How can an antibody grip a surface where long, positively charged side chains lie among amides, prolines and small hydrophobic groups? Polar atoms need partners to replace the water they lose, while nonpolar ones need a close fit. This site on human RING finger and SPRY domain-containing protein 1 (RSPRY1) poses both demands.

Target: LFLKEGRQLTYEKVNLSSIRAMLNSNDVSEYLKISPHGLEARCDASSFESVRCTFCVDAGVWYYEVTVVTSGVMQIGWATRDSKFLNHEGYGIGDDEYSCAYDGCRQLIWYNARSKPHIHPCWKEGDTVGFLLDLNEKQMIFFLNGNQLPPEKQVFSSTVSGFFAAASFMSYQQCEFNFGAKPF

Starting antibody Fv: VH: QVQLQESGPGLVKPSQTLSLTCSFSGFSLSTDGVYVGWIRQPSGKGLEWLAHISWEDYTYYNPSLKSRLTISKDTSKNQVSLKITSVTAADTAVYFCARSPMWGYWFDSWGQGTLVTVSS VL: DIQMTQSTSSLSASVGDRVTITCRASISIYSHLNWYQQKPGKAVKLLIYWASRLESGVPSRFSGSGSGTDYTLTISSLQQEDFATYFCQQSFDNPYTFGQGTKLEIK

The predicted pose of the binder on its target:
């Protein structure tokens, strides 16, 4: 059912035991609004806006969740530092070889700007989306309300660095992140 | 109209390499999400997936047979080929090629199959 | 590897019967389960994908159900052309393995 939660790491100099895991207001595209608590993001622009979290993980098994606040197009998953925010060109997380993302509005998994369908129904307000990164088996697993999809492995063929939780938001989309402060 | 047709040698001697070709029409292997794969069926037995190749040249092999399998494609000829090295009597089967429109998740169009017998 | 088990290798039935064929996966596969039909001398035919979705052109008397590890294919009113061997296949993790098959024969 529940996977063991790995370590939380800060992006820079913070000790693992003292991590403040949140969205990184210094690693975000131009028009994305981040809440004061750092756990909620909303796009109010007409472009596809992106963010990475404050921690980078390069070993172990890691898990975070997102609560869907609005049910529109968002691409949420994992990205390395090499993933670039080309949001003025309509590219988001999952639109390069360094990121992989779940889209619960259009029912797609995104990698390298290619999409494939998944079996989950369209997400709705209040749904819980899970994001597992297994760096031991080199796989990413997405969940909707505990329902698991097949593991995604292709992103590991191109990546040599650690991963951040990451997301991209279409206009007026919003979700809330849980990096472990609340029980899963 | 999607069609696939297998061709192969019919009879192969033990220790030789078995070469199979799948010729197809009605679709392109350059289309996103399209895979072509090989499945075999020994006489009176079940189906065994062998390999498939993606529109982007990613190859996937059954791990139990991977050391003996090579899958390749020629997109301009609408062909996919499979080679199996060091064959034995256990490789005697009907060999099918099949198309997946969905990342290898299922095969919606199959060829009629070609019988390959490994016999000295 | 995910093992797919069809516990019944052969069934006998009459035209008009309701027939159920079962398939069990060795781990949960979250509805990533497909059903195929094979007749001698004919190409294999996809019937059902993702546990319950009917492939285009397949008669509505075919249906699929199940979740977790246990899945079923149902033929609501058996027709003469339905006598064949039926295979399940999981599409959850590579290699995408098949069950051994269930042969449906005329009683």

Every structure and binding effect here is inferred by computation, and none is measured. HC and LC mark the antibody's heavy and light chains, each numbered sequentially. The parent sequence is the best design so far.

## Round 1

Problem: What follows from LC R53Y/N94E, in CDR-L2 and CDR-L3?

Solution: The pair is expected to reduce affinity sharply, so the parent sequence stands. LC R53 only grazes target I119, and LC N94 has no steady partner. The variant cannot be placed reliably, and these sparse contacts do not explain the loss.

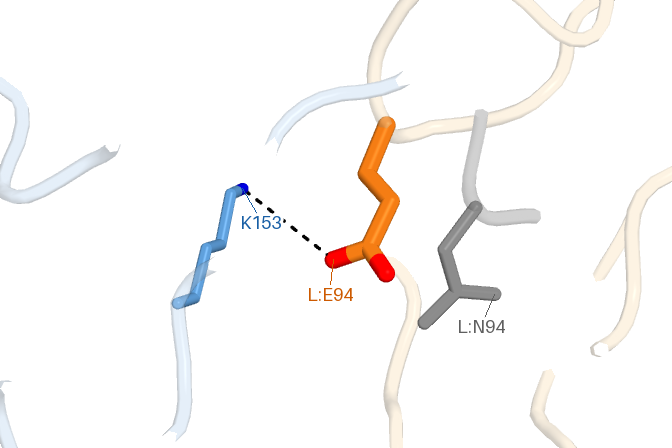
LC N94E near target K153, with the old side chain gray, the new one orange and the target blue. Throughout, dashed lines are the polar contacts of just the one model drawn; a bond that most other predictions lack is treated as absent in the text.

## Round 2

Problem: How does LC Y30L/N94S, in CDR-L1 and CDR-L3, fare?

Solution: It is predicted to bind far more weakly and is dropped. LC Y30 lies against target N147 and Q148, and leucine may suit those amides poorly. However, the variant has no dependable model, and neither substitution is isolated.

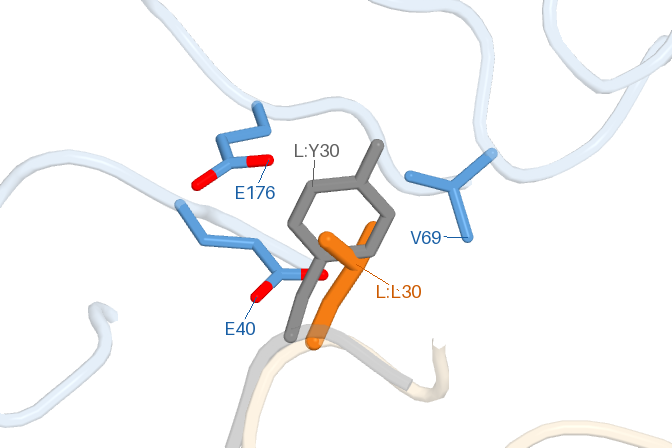
LC Y30L with target E40, V69 and E176, the old binder overlaid on the new pose.

## Round 3

Problem: What does HC W103Y in CDR-H3 do together with LC N94D?

Solution: The combination is predicted to boost binding, and both substitutions enter the parent sequence. HC Y103 keeps tryptophan's contacts with target K116 and P117, and also meets S115, hydrogen bonding to its backbone. LC D94 gains a salt bridge to target K153. Either polar pairing could explain the gain.

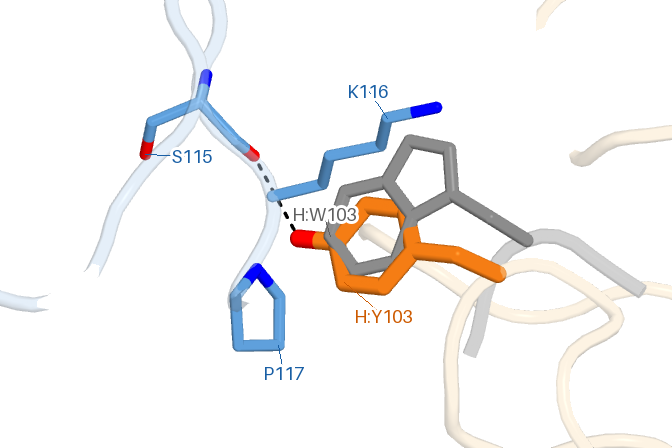
HC W103Y beside target S115, K116 and P117.

## Round 4

Problem: What is the effect of HC E56Y in CDR-H2?

Solution: It is predicted to be strongly deleterious, so glutamate stays. HC E56 rests against target R114 and forms a salt bridge with it. With tyrosine, no convincing bound arrangement emerges, probably because a neutral ring cannot replace that charge pairing.

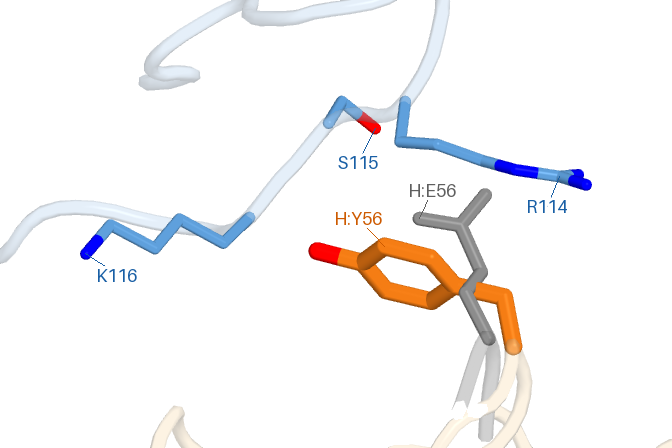
HC E56Y with target R114, S115 and K116, the old binder superimposed on the new pose.

## Round 5

Problem: How does HC S54E/Y58V, also in CDR-H2, compare?

Solution: This pair is predicted to diminish binding and is set aside. HC Y58 sits against target Q154, which the smaller valine hardly reaches. HC E54, replacing a serine without steady contacts, only brushes target R114. HC Y103 also trades target S115 and P117 interactions for Q154, so the cost may extend across loops.

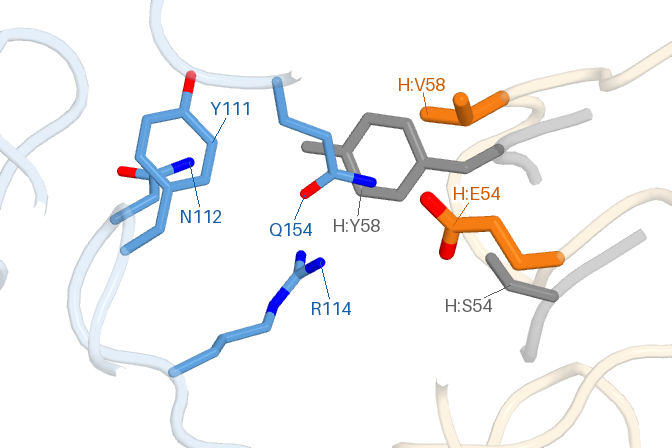
HC S54E/Y58V among target Y111, N112, R114 and Q154.

## Round 6

Problem: What happens with LC W50H/F92M, in CDR-L2 and CDR-L3?

Solution: The variant is predicted to bind more weakly and is not kept. LC H50 retains target I119 but loses H118, while LC M92 retains target Q148 and L149 but loses P150. The original broad rings plausibly cover this largely nonpolar patch better.

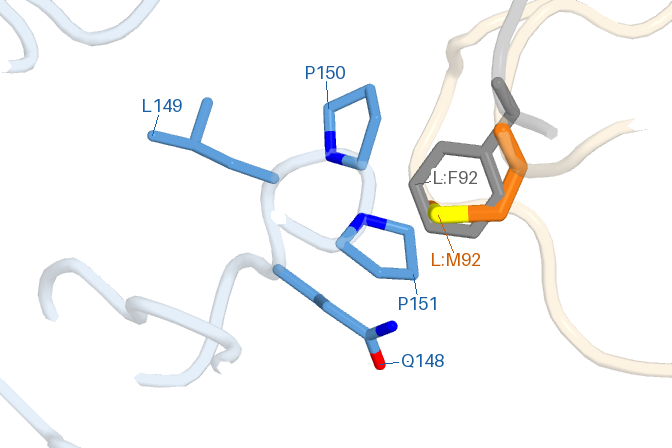
LC F92M beside target Q148, L149, P150 and P151.

## Round 7

Problem: What if HC S54E accompanies LC W50V?

Solution: Together they are expected to reduce affinity greatly, and both are discarded. HC S54 has no steady contact to lose, whereas LC W50 covers target H118 and I119. Losing the indole is a likely cause, though the variant's placement is too uncertain to confirm it.

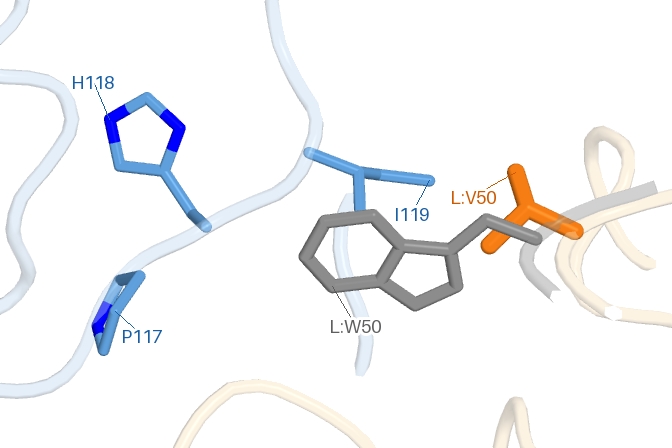
LC W50V near target P117, H118 and I119.

## Round 8

Problem: How does HC D32E/S54D, in CDR-H1 and CDR-H2, perform?

Solution: It is expected to enhance affinity and becomes the parent sequence. Unlike serine, HC D54 forms a salt bridge with target R114, and HC W55 now leans on that arginine too. HC position 32 merely shifts a glancing contact from target R114 to S115. The bridge is a plausible explanation, but the two effects are not separated.

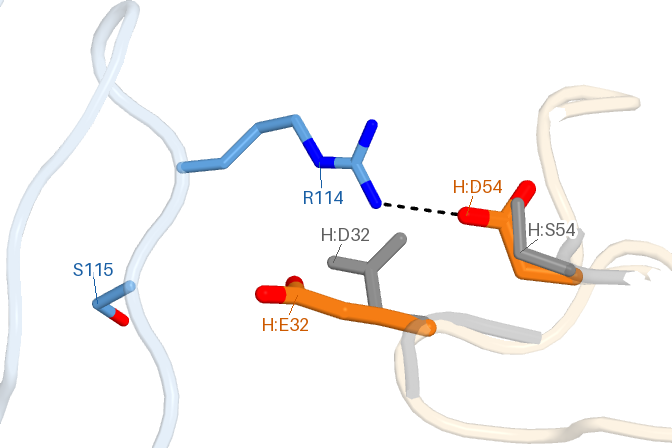
HC D32E/S54D beside target R114 and S115.

## Round 9

Problem: What does HC M102H do in CDR-H3?

Solution: The substitution is predicted to be neutral, so methionine remains. Both side chains rest on target P117, and histidine apparently offers an equivalent contact.

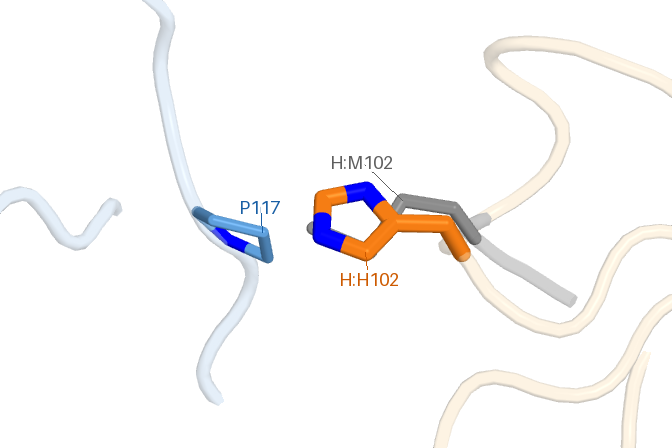
HC M102H beside target P117.

## Round 10

Problem: What comes of LC W50Y alone?

Solution: It is predicted, with some doubt, to be deleterious, and tryptophan stays. The smaller ring holds target I119 but gives up H118. New contacts elsewhere, including a salt bridge from LC D93 to target R7, seem not to compensate.

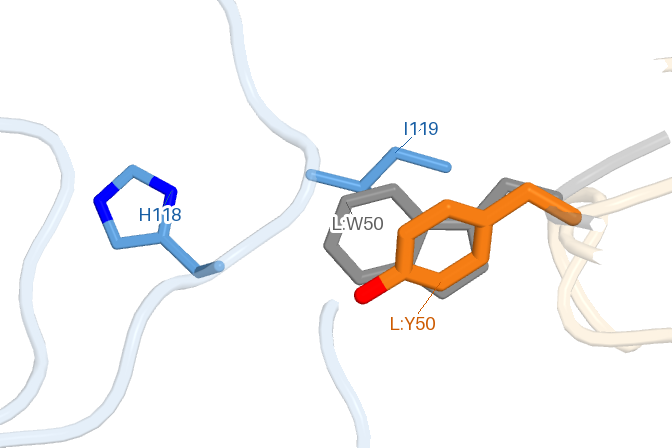
LC W50Y with target H118 and I119.

## Round 11

Problem: How does HC M102Y affect the design?

Solution: This variant is predicted to bind more tightly and is carried forward. Tyrosine meets target P117 as methionine does, while HC Y105 gains packing against target K116. Aromatic faces pair well with proline, and tyrosine's larger ring may achieve a fit that histidine's does not.

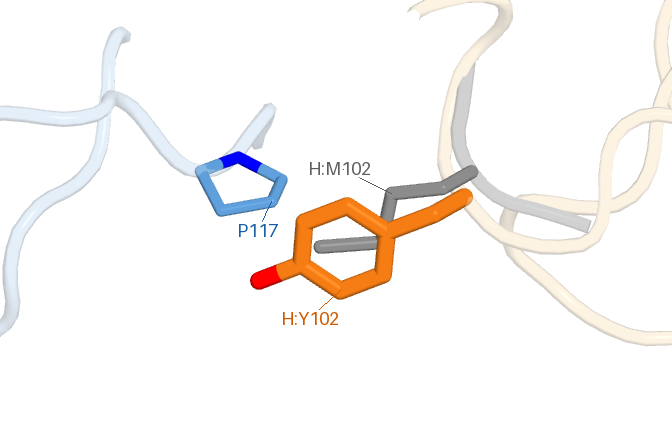
HC M102Y next to target P117.

## Round 12

Problem: What results from HC Y58W with LC Y30T?

Solution: Affinity is expected to stay about the same, so the parent sequence is retained. HC W58 spreads across target Y111, N112, R114 and Q154 but lacks tyrosine's hydrogen bond to N112. LC T30 exchanges packing on target N147 and Q148 for a hydrogen bond to the Q148 backbone. Gains and losses may cancel.

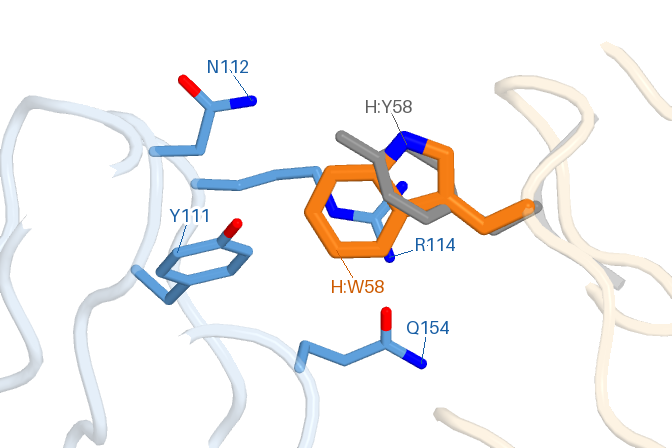
HC Y58W among target Y111, N112, R114 and Q154.

## Round 13

Problem: How does LC W50I fare?

Solution: Isoleucine is predicted to diminish binding and is rejected. In this parent sequence LC W50 presses on target I119, which isoleucine scarcely reaches. HC Y58 also loses its hydrogen bond to target N112. Hydrophobicity without tryptophan's reach appears insufficient.

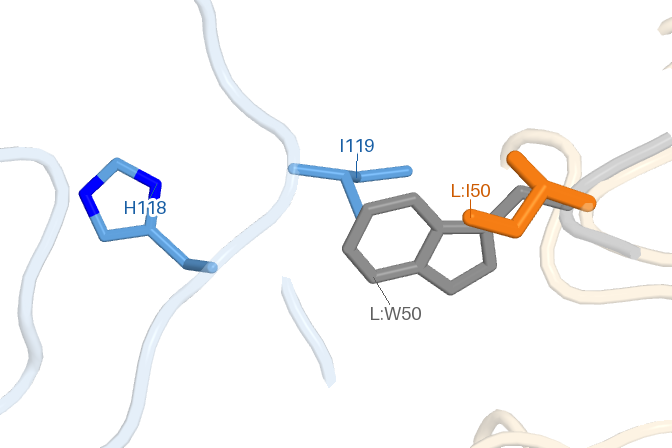
LC W50I near target H118 and I119.

## Round 14

Problem: What is the effect of HC Y58T/Y103V?

Solution: The pair is predicted to be severely deleterious and is not adopted. In the parent sequence, HC Y58 engages target N112, R114 and Q154, and HC Y103 covers target K116 and P117. Short, branched side chains probably cannot span these surfaces, though no trustworthy complex emerges to show which loss matters more.

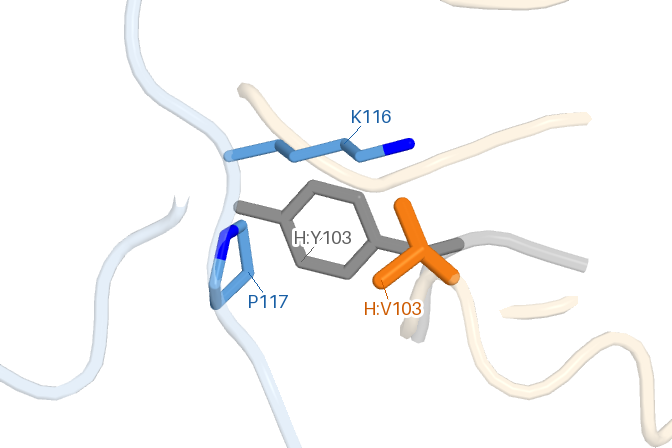
HC Y103V with target K116 and P117, the old binder laid over the new pose.

## What the target wants

The best design comes from round 11 and is predicted to bind far more tightly than the start. It carries HC D32E/S54D/M102Y/W103Y and LC N94D.

Final sequence: VH: QVQLQESGPGLVKPSQTLSLTCSFSGFSLSTEGVYVGWIRQPSGKGLEWLAHIDWEDYTYYNPSLKSRLTISKDTSKNQVSLKITSVTAADTAVYFCARSPYYGYWFDSWGQGTLVTVSS VL: DIQMTQSTSSLSASVGDRVTITCRASISIYSHLNWYQQKPGKAVKLLIYWASRLESGVPSRFSGSGSGTDYTLTISSLQQEDFATYFCQQSFDDPYTFGQGTKLEIK

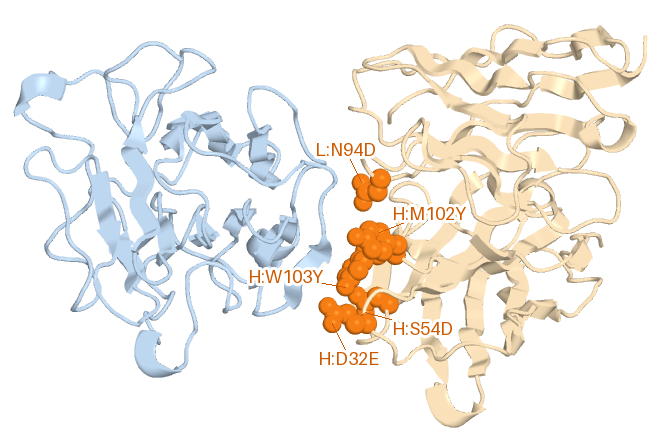
The whole final complex, with the target pale blue, the binder pale orange and side chains that differ from the start as orange spheres.

The predictions favor carboxylates facing the basic residues: HC D54 and E56 at target R114, and LC D93 and D94 at target K153. Aspartate is the supported choice at HC 54 and LC 94, although glutamate is tested there only alongside other substitutions.

Elsewhere they favor aromatic rings. HC Y102, Y103 and Y105 cover target K116 and P117, while HC W55, Y58 and Y60 share target N112, R114 and Q154. LC W50 meets target I119, and LC Y30, H32 and F92 line the target loop from N147 to P150.

The predictions argue against removing the charge at HC 56, shrinking LC W50, or putting short, branched residues at HC 58 and 103, though that last warning rests on paired substitutions.